# Substitutions in a minibinder against a Tenacibaculum LEA-2 protein

The starting design was a 66-residue minibinder with an N-terminal loop and two helices, modelled against a largely hydrophobic surface. Its target was a late embryogenesis abundant protein from Tenacibaculum containing an LEA-2 subgroup domain, and the sequence used may represent only one domain.

Target: MNKIIKFGGLIAVSGLATYLYLRKKNIDRLTESLEISIIDVNKFKLNINRLKADLYFKIHNPTLESLNVAAGGIVIKTLRVYDKKSKKQLALTDLNITNFKLDAKGSFYLPAVQISIPLITGAMLVLTQLNDNKADFMDRLYFEIDISVMNISKTITI

Starting design: MRERRRRRFLFLFFSEEELRQLYDLLRLQVERVERGNGDDLDSEEIEMLYEAYESLKRFFRRLEEQ

In silico complex, binder last:
């Protein structure tokens, strides 16, 4: 076996691994800089067991760097919604947005995310809104977004 | 500069009709618990049920007094 070829192969693999690590680290930094917000809530439906609603999310890139990953891409897989106080999961929605890209200063609007929560839990969230005239209802929720970056999974908490 | 950017939205809150529907559903749940048929609810859920019901009851009472 030619030692020069074997040694060159080892250097090439190490260089590729370093490049992929640094690229992944930069993409992670950009995805963590994204601002995700709910811009609308509608289609409330109630029954004795459940409160249902549609949430409309916007993803905004506030940076001067575009998030654009070609090979392997970024897949936005699932969105999970939680009550901050109880830590209970309120919703899980499969988004499966492939090849996600977002220009510098750009915004992306997710399809409607249906939540379905126990009626009593939903009532407490509604009452928080009624009792707080500042209407900071969204501070009672937190979100987890499962993504895949170059086929490596990550969860972002918002 | 690590400040998390706060986001503000105007939510479409429940209409009065939707709040009345919610109130009626909570009342049915309270009646079920009081008849002893609330075994599917744990103590935390029962506490939240009564708190929510009483809050909406108070809200509608004030609305009727206007």
């Amino acid at each position: 076996m030619n030692k020069i070829i074997k040694f060159g192969g080892l250097i090439a693999v190490s260089g590729l691994a370093t490049y992929l690590y640094l690229r992944k680290k930069n993409i992670d930094r950009l995805t963590e800089s994204l601002e995700i917000s709910i811009i609308d809530v509608n289609k409330f439906k109630l029954n004795i067991n459940r409160l249902k609603a549609d949430l409309y999310f916007k993803i905004h890139n506030p940076t001067l760097e575009s998030l654009n990953v070609a090979a392997g891409g970024i897949v936005i897989k699932t969105l999970r919604v939680y009550d901050k106080k109880s830590k209970k999961q309120l919703a899980l929605t499969d988004l499966n947005i492939t090849n996600f890209k977002l220009d510098a200063k750009g915004s992306f609007y997710l399809p409607a995310v249906q939540i379905s929560i126990p009626l009593i839990t939903g009532a407490m969230l509604v009452l928080t809104q009624l009792n707080d005239n500042k209407a900071d209802f969204m501070d009672r929720l937190y979100f987890e977004i499962d993504i895949s970056v170059m086929n490596i999974s990550k969860t972002i908490t918002i | 500069m690590r400040e998390r950017r706060r986001r503000r939205f105007l939510f479409l809150f429940f209409s009065e009709e939707e709040l009345r529907q919610l109130y009626d559903l909570l009342r049915l749940q309270v009646e079920r618990v009081e008849r002893g048929n609330g075994d599917d609810l744990d103590s935390e859920e029962i506490e939240m049920l009564y708190e929510a019901y009483e809050s909406l009851k108070r809200f509608f009472r004030r609305l009727e007094e206007q």

In the binder's first helix, Leu19, Leu22 and Leu26 lay along the target's helical stretch from Leu119 to Leu130. Leu25 bridged target Leu119 and Leu46 through Ile48, while Gln21 and Gln29 hydrogen-bonded to the backbone of target Leu46 and Ile48, respectively. The second helix covered target Ile120, Met124 and Leu127. In the binder's loop, Phe13 met target Gln129, and Phe14 met target Phe44 and Val126.

All structures were predicted, and each effect came from comparing computed interfaces rather than from measurement. Every candidate was judged against the template, the best design up to that point. Residues belong to the binder unless identified as the target's.

## Glu18 to Ser and Leu19 to Glu

Changing Glu18 to Ser and Leu19 to Glu left predicted binding essentially unchanged, and the template was kept. Either side chain at position 18 only grazed target Phe44 and Leu46. Glu19 gave up the leucine's contact with target Leu130, while Phe11 gained one with target Val126, which may have compensated.

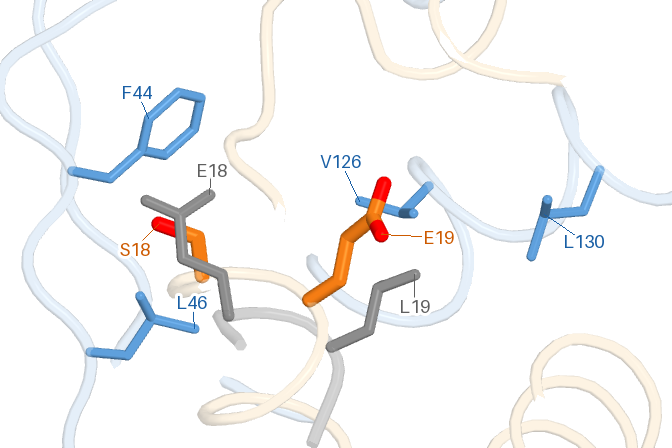
Glu18 to Ser and Leu19 to Glu, with old side chains in gray, new ones in orange, and target Phe44, Leu46, Val126 and Leu130 in blue. Each close-up shows one of several predicted models, with close polar atoms joined by dashes; the text counts only contacts that most of the models share.

## Gln21 to Trp

The substitution of Gln21 to Trp was disfavored by the calculation. Tryptophan still rested against target Leu46 but lacked the glutamine's hydrogen bond to its backbone. A larger nonpolar surface apparently could not replace a well-placed amide.

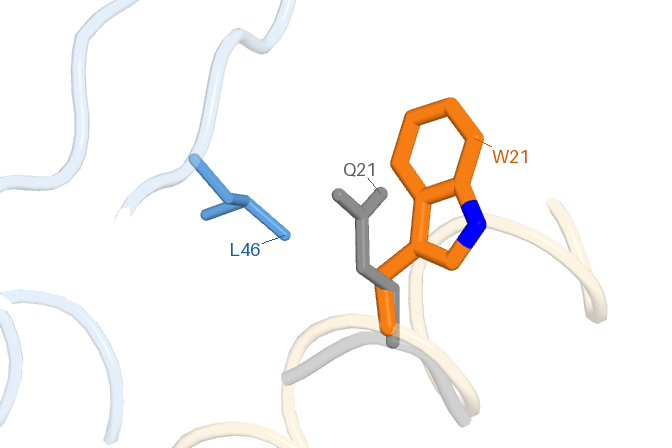
Gln21 to Trp beside target Leu46.

## Arg7 to Gln and Met48 to Ile

The candidate carrying Arg7 to Gln and Met48 to Ile roughly matched the template in silico and was not adopted. Position 7 had no lasting contact in either form, and isoleucine preserved the methionine's hydrophobic packing against target Ile120 and Met124. The binder shifted, trading contacts: Leu28 reached target Ile48, for example, while Ser55 and Leu56 left target Leu127.

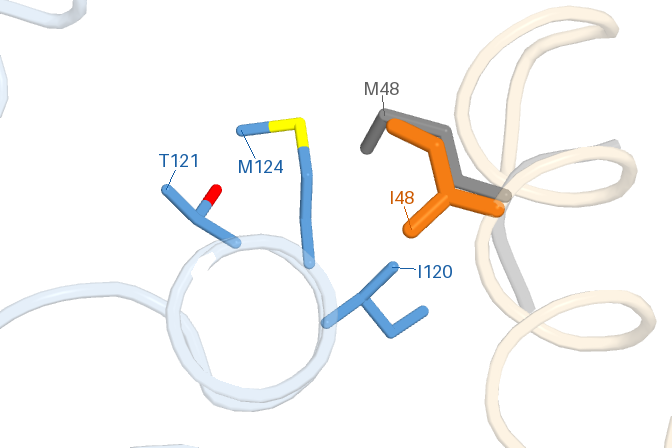
Met48 to Ile with target Ile120, Thr121 and Met124.

## Arg8 to Ala and Leu25 to Tyr

With Arg8 to Ala and Leu25 to Tyr, predicted affinity was lower. Arg8 had lacked a regular partner, whereas Leu25 had sat among target Leu46, Asn47, Ile48 and Leu119. Tyrosine may have been too bulky for that site, but the candidate could not be placed reliably, and neither substitution was tested alone.

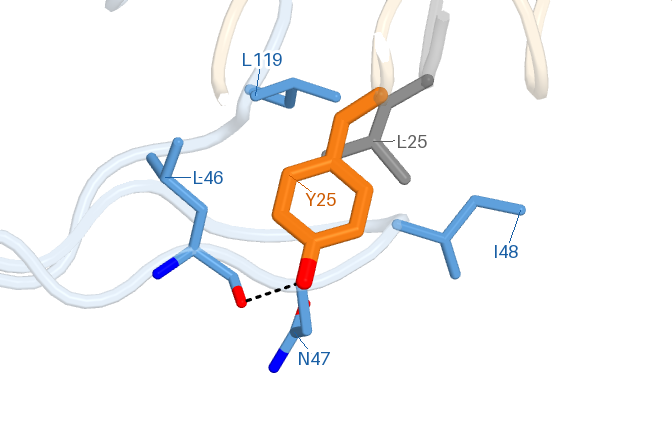
Leu25 to Tyr with target Leu46, Asn47, Ile48 and Leu119.

## Phe9 to Ala

Trimming Phe9 to Ala made no appreciable difference to predicted binding, so the template stood. The ring had only brushed target Ile39, and alanine made no consistent contact. Although the pose moved, the aromatic group seemed to contribute little.

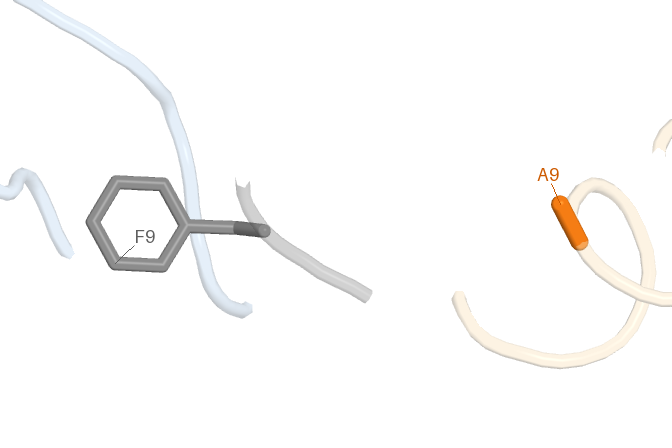
Phe9 to Ala, with the old binder superimposed on the new pose and no target residue near enough to draw.

## Leu22 to Trp and Leu56 to Glu

Combining Leu22 to Trp with Leu56 to Glu greatly reduced predicted binding. Leu22 had nestled against target Leu119, Ala123 and Val126, and Leu56 against target Leu127. No dependable arrangement emerged for the candidate. Crowding by the indole, a charge beside a nonpolar surface, or both could have been responsible.

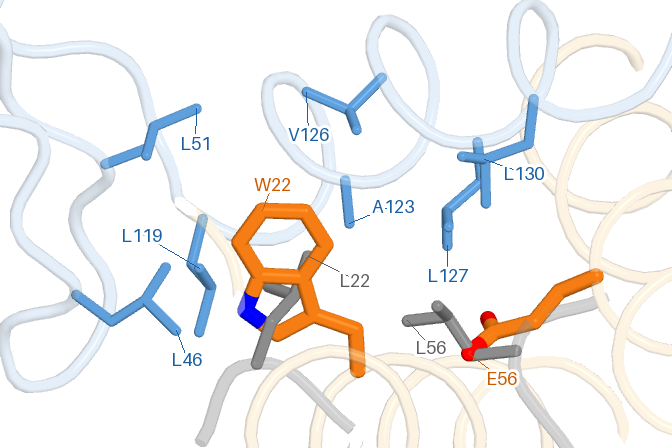
Leu22 to Trp and Leu56 to Glu among target residues including Leu119, Ala123, Val126 and Leu127.

## Phe14 to Ile and Ala52 to Arg

The pairing of Phe14 to Ile and Ala52 to Arg underperformed in silico. Ile14 retained contact with target Phe44 and Val126. Arg52 pressed against target Ala123, Met124 and Leu127, which alanine had scarcely reached, but brought its positive charge near target Arg140. The pose shifted, and Met48 and Glu51 lost target Met124. Repulsion is a plausible cause, although removing the ring at position 14 may also have mattered.

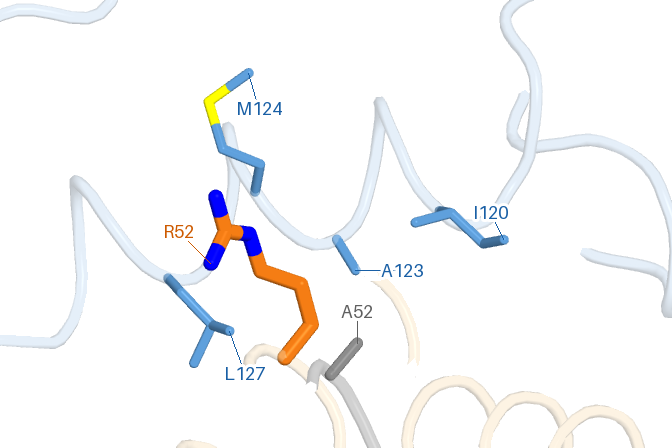
Ala52 to Arg with target Ile120, Ala123, Met124 and Leu127.

## Phe13 to Tyr and Glu18 to Gln

Changing Phe13 to Tyr and Glu18 to Gln improved predicted binding, and this candidate became the template. Phe13 had lain against target Gln129. In the shifted pose, Tyr13 instead met target Val41, Phe44 and Phe137, a hydrophobic cluster suited to an aromatic ring. Gln18 shed a negative charge but remained at the fringe of target Phe44 and Leu46. The contacts changed more at position 13, but the gain could be assigned only to the pair.

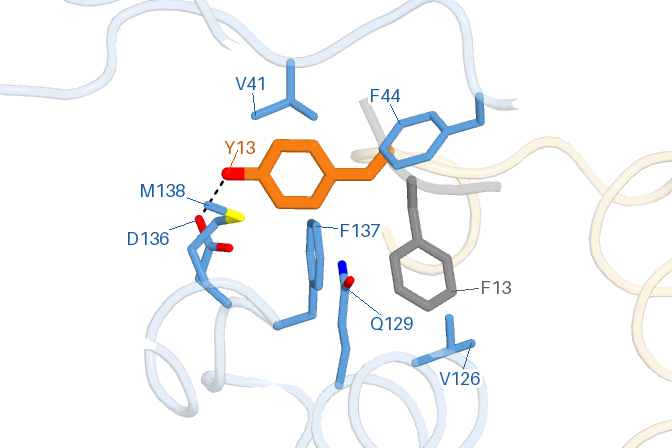
Phe13 to Tyr among target residues including Val41, Phe44, Gln129 and Phe137.

## Ala52 to Ser and Ser55 to Ile

The calculation was about neutral toward Ala52 to Ser with Ser55 to Ile, and neither was retained. Ser52 sat more closely against target Ala123 and Met124 than alanine had, and Ile55 kept the contact with target Leu127. As the binder moved, Leu22 exchanged target Val126 for target Leu127, Leu26 left target Leu119, and Met48 left target Ile120. Gains and losses may have cancelled.

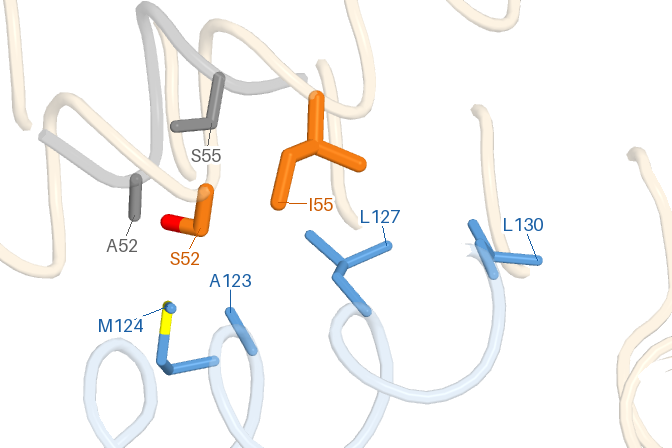
Ala52 to Ser and Ser55 to Ile with target Ala123, Met124, Leu127 and Leu130.

## Gln29 to Asn

Shortening Gln29 to Asn was favored by the calculation and carried forward. The amide, now one methylene closer to the helix, kept its hydrogen bond to the backbone of target Ile48 but no longer packed against that residue. The pose adjusted: Leu12 reached target Phe44 and Phe137, while Tyr13 left target Val41 and Phe44, and Leu10 left target Leu130. The shorter link may have allowed better seating overall.

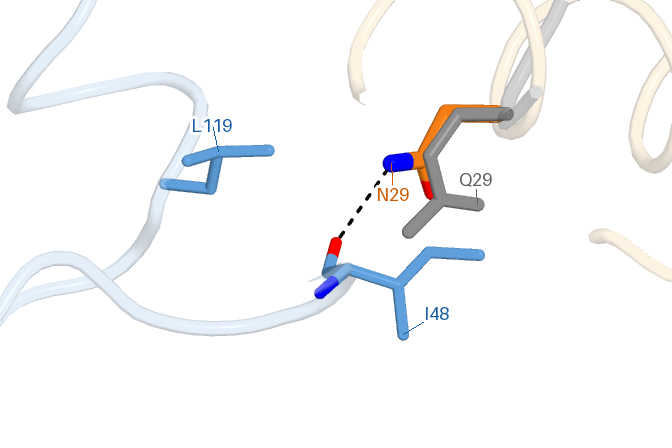
Gln29 to Asn with target Ile48 and Leu119.

## Phe9 to Lys and Phe11 to Tyr

The candidate with Phe9 to Lys and Phe11 to Tyr outperformed the template in silico and replaced it. Neither phenylalanine had engaged the target consistently. Lys9 now lay against target Asp136, and Tyr11 against target Lys134. Arg7 gained a salt bridge to target Asp136 and contact with target Met138, and Arg8 hydrogen-bonded to the backbone of target Ile39, although Leu56 lost target Leu127. Together, the more polar side chains probably suited this charged part of the target and helped the loop settle there.

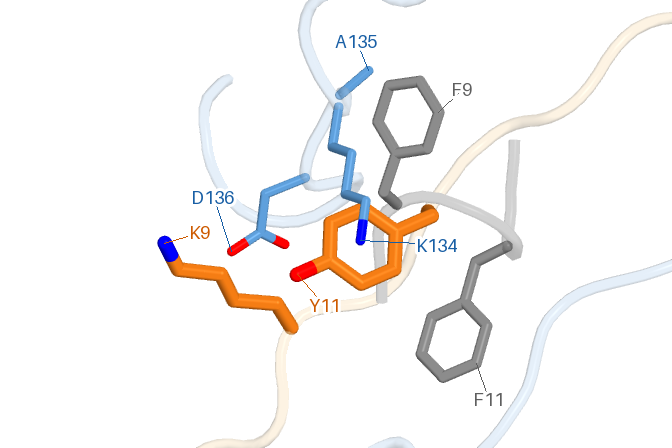
Phe9 to Lys and Phe11 to Tyr near target Lys134, Ala135 and Asp136, with the old binder superimposed on the new pose.

## Leu22 to Ala and Leu25 to Gly

With Leu22 to Ala and Leu25 to Gly, predicted affinity was much lower. Ala22 touched target Leu46 instead of the target helix, and Gly25 kept only faint contact with target Ile48 and Leu119. The binder shifted and found some new contacts, but lost those of Arg7 and the Arg8 hydrogen bond. Removing both leucines probably hollowed out the hydrophobic center, and glycine may also have destabilized the helix.

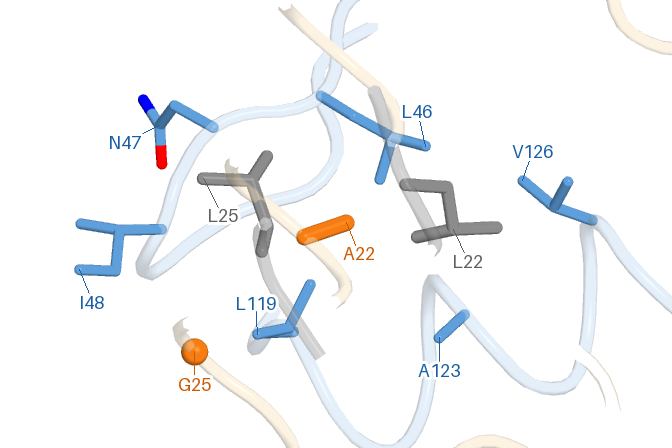
Leu22 to Ala and Leu25 to Gly among target residues including Leu46, Ile48, Leu119 and Val126.

## Leu10 to Ala

Changing Leu10 to Ala reduced predicted binding. In the template, Leu10 lay along the target strand from Ile38 to Asp40, and its backbone hydrogen-bonded to target Asp136 and Phe137. Alanine held none of these contacts, the pose moved, and the Arg7 salt bridge and Arg8 hydrogen bond disappeared. The leucine side chain thus appeared to anchor the loop where its polar groups could find partners.

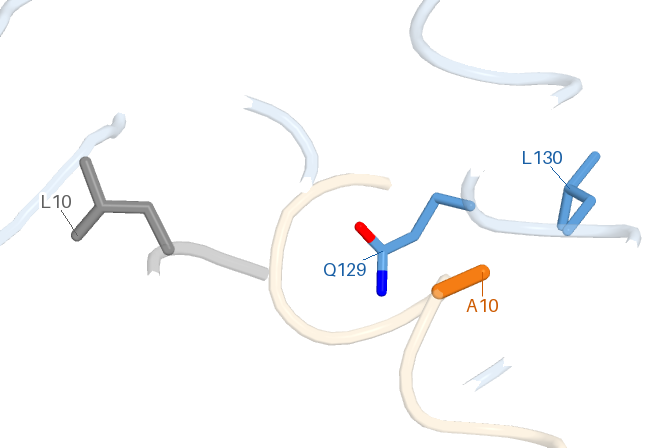
Leu10 to Ala with target Gln129 and Leu130, the old binder being superimposed on the new pose.

## Leu22 to Ala and Leu49 to Ala

The combination of Leu22 to Ala and Leu49 to Ala was strongly disfavored by the calculation. Ala49 still reached target Ile120, but Ala22 lost target Leu119, Ala123 and Val126 and merely skimmed target Leu46. Leu19 left target Leu130, the Arg7 salt bridge broke, and Glu44 approached the similarly charged target Asp83. Lost central packing was again a likely contributor, though it was not isolated.

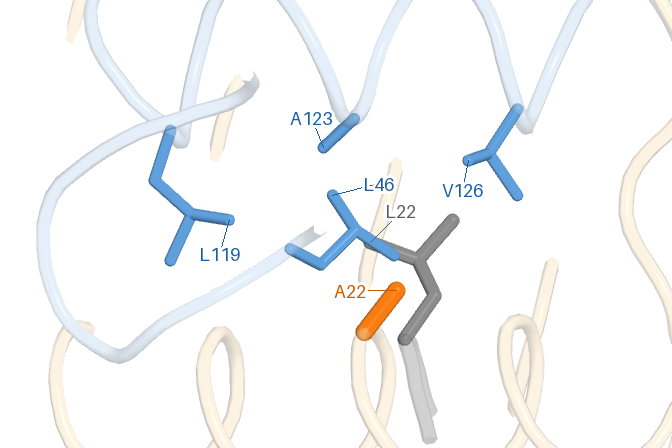
Leu22 to Ala with target Leu46, Leu119, Ala123 and Val126.

## Gln21 to Glu and Leu22 to Ala

The candidate bearing Gln21 to Glu and Leu22 to Ala underperformed by a wide margin in silico. Its position on the target was too uncertain for contacts to be read. Chemically, it lacked both the amide that had bonded to the backbone of target Leu46 and the leucine that had fitted against the target helix.

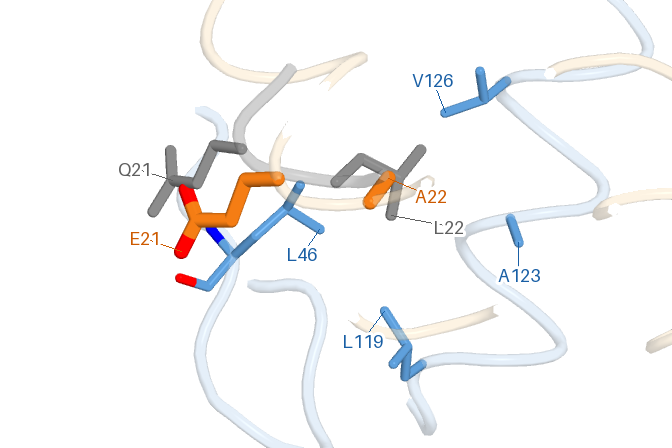
Gln21 to Glu and Leu22 to Ala with target Leu46, Leu119, Ala123 and Val126.

## Leu10 to Ala and Gln21 to Glu

Pairing Leu10 to Ala with Gln21 to Glu lowered predicted affinity. Ala10 kept only a glancing contact with target Phe137, and the Arg7 and Arg8 bonds were again lost. Glu21 stayed against target Leu46 without the hydrogen bond, perhaps because a carboxylate cannot donate one. Since Leu10 to Ala was disfavored alone, the separate cost of Glu21 remained unclear.

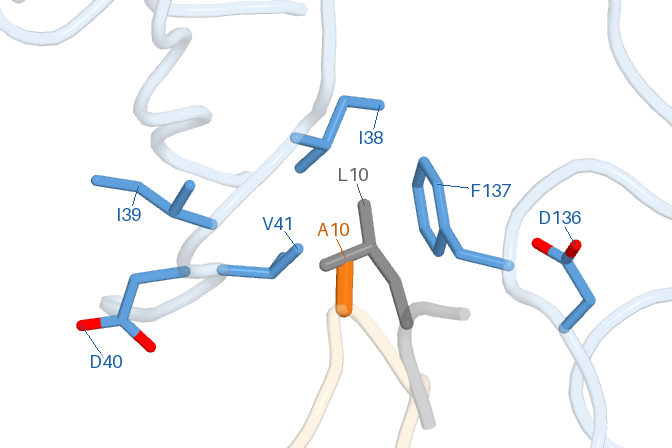
Leu10 to Ala among target residues including Ile38, Ile39, Asp40, Asp136 and Phe137.

## Leu19 to His and Leu22 to Phe

Changing Leu19 to His and Leu22 to Phe sharply reduced predicted binding. His19 remained against target Leu130. Phe22 kept the leucine's partners and added target Leu46, Leu51 and Gly122, so the local contacts did not explain the decline. Elsewhere, Arg8 lost its hydrogen bond, and Phe14 lost both its contact with target Leu46 and its backbone bond to target Gln129. The substitutions may have disturbed the fit of the neighboring loop.

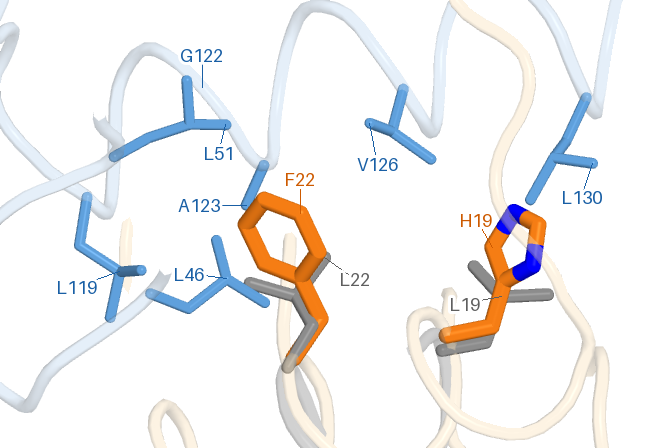
Leu19 to His and Leu22 to Phe among target residues including Leu46, Leu51, Gly122 and Leu130.

## The final design

The best design combined Phe9 to Lys, Phe11 to Tyr, Phe13 to Tyr, Glu18 to Gln and Gln29 to Asn. Its predicted binding was greatly improved over the start, and its interface was modelled with confidence.

Final design: MRERRRRRKLYLYFSEEQLRQLYDLLRLNVERVERGNGDDLDSEEIEMLYEAYESLKRFFRRLEEQ

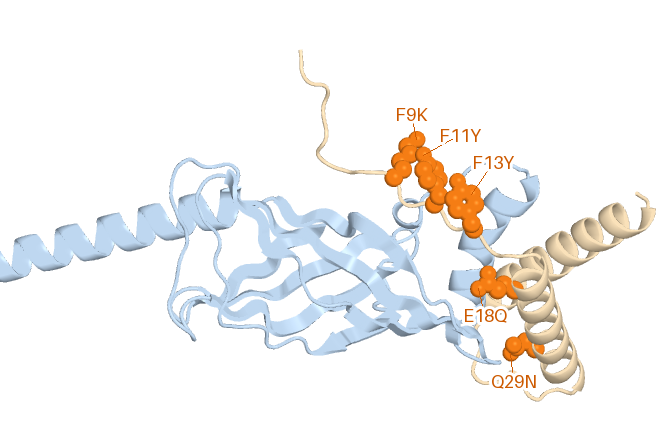
The final complex, with the target in pale blue, the binder in pale orange and side chains that differ from the start as orange spheres.

## What the predictions favor for this target

The predictions favored a center of medium-sized aliphatic side chains, with Leu22 and Leu25 between the target's Leu46 to Ile48 segment and its helical Leu119, Ala123 and Val126. Every candidate that enlarged or shrank either leucine was disfavored, strongly so for position 22, although each carried a second substitution. Beside this center, the preferred residues were neutral amides able to bond to the target backbone, Gln21 and Asn29.

In the loop, the calculation favored a leucine anchor at position 10. The best model also placed hydrophobic Leu12 and Phe14 on target Phe44, basic Arg7 and Lys9 by target Asp136, and Tyr11 by target Lys134. The second helix tolerated modest changes at positions 48, 52 and 55 without benefiting from them.

The predictions argued against resizing the central leucines, truncating Leu10 or giving up the amide at position 21. On the weaker evidence of paired substitutions, they also argued against charges at positions 52 and 56, which faced the target's hydrophobic helix.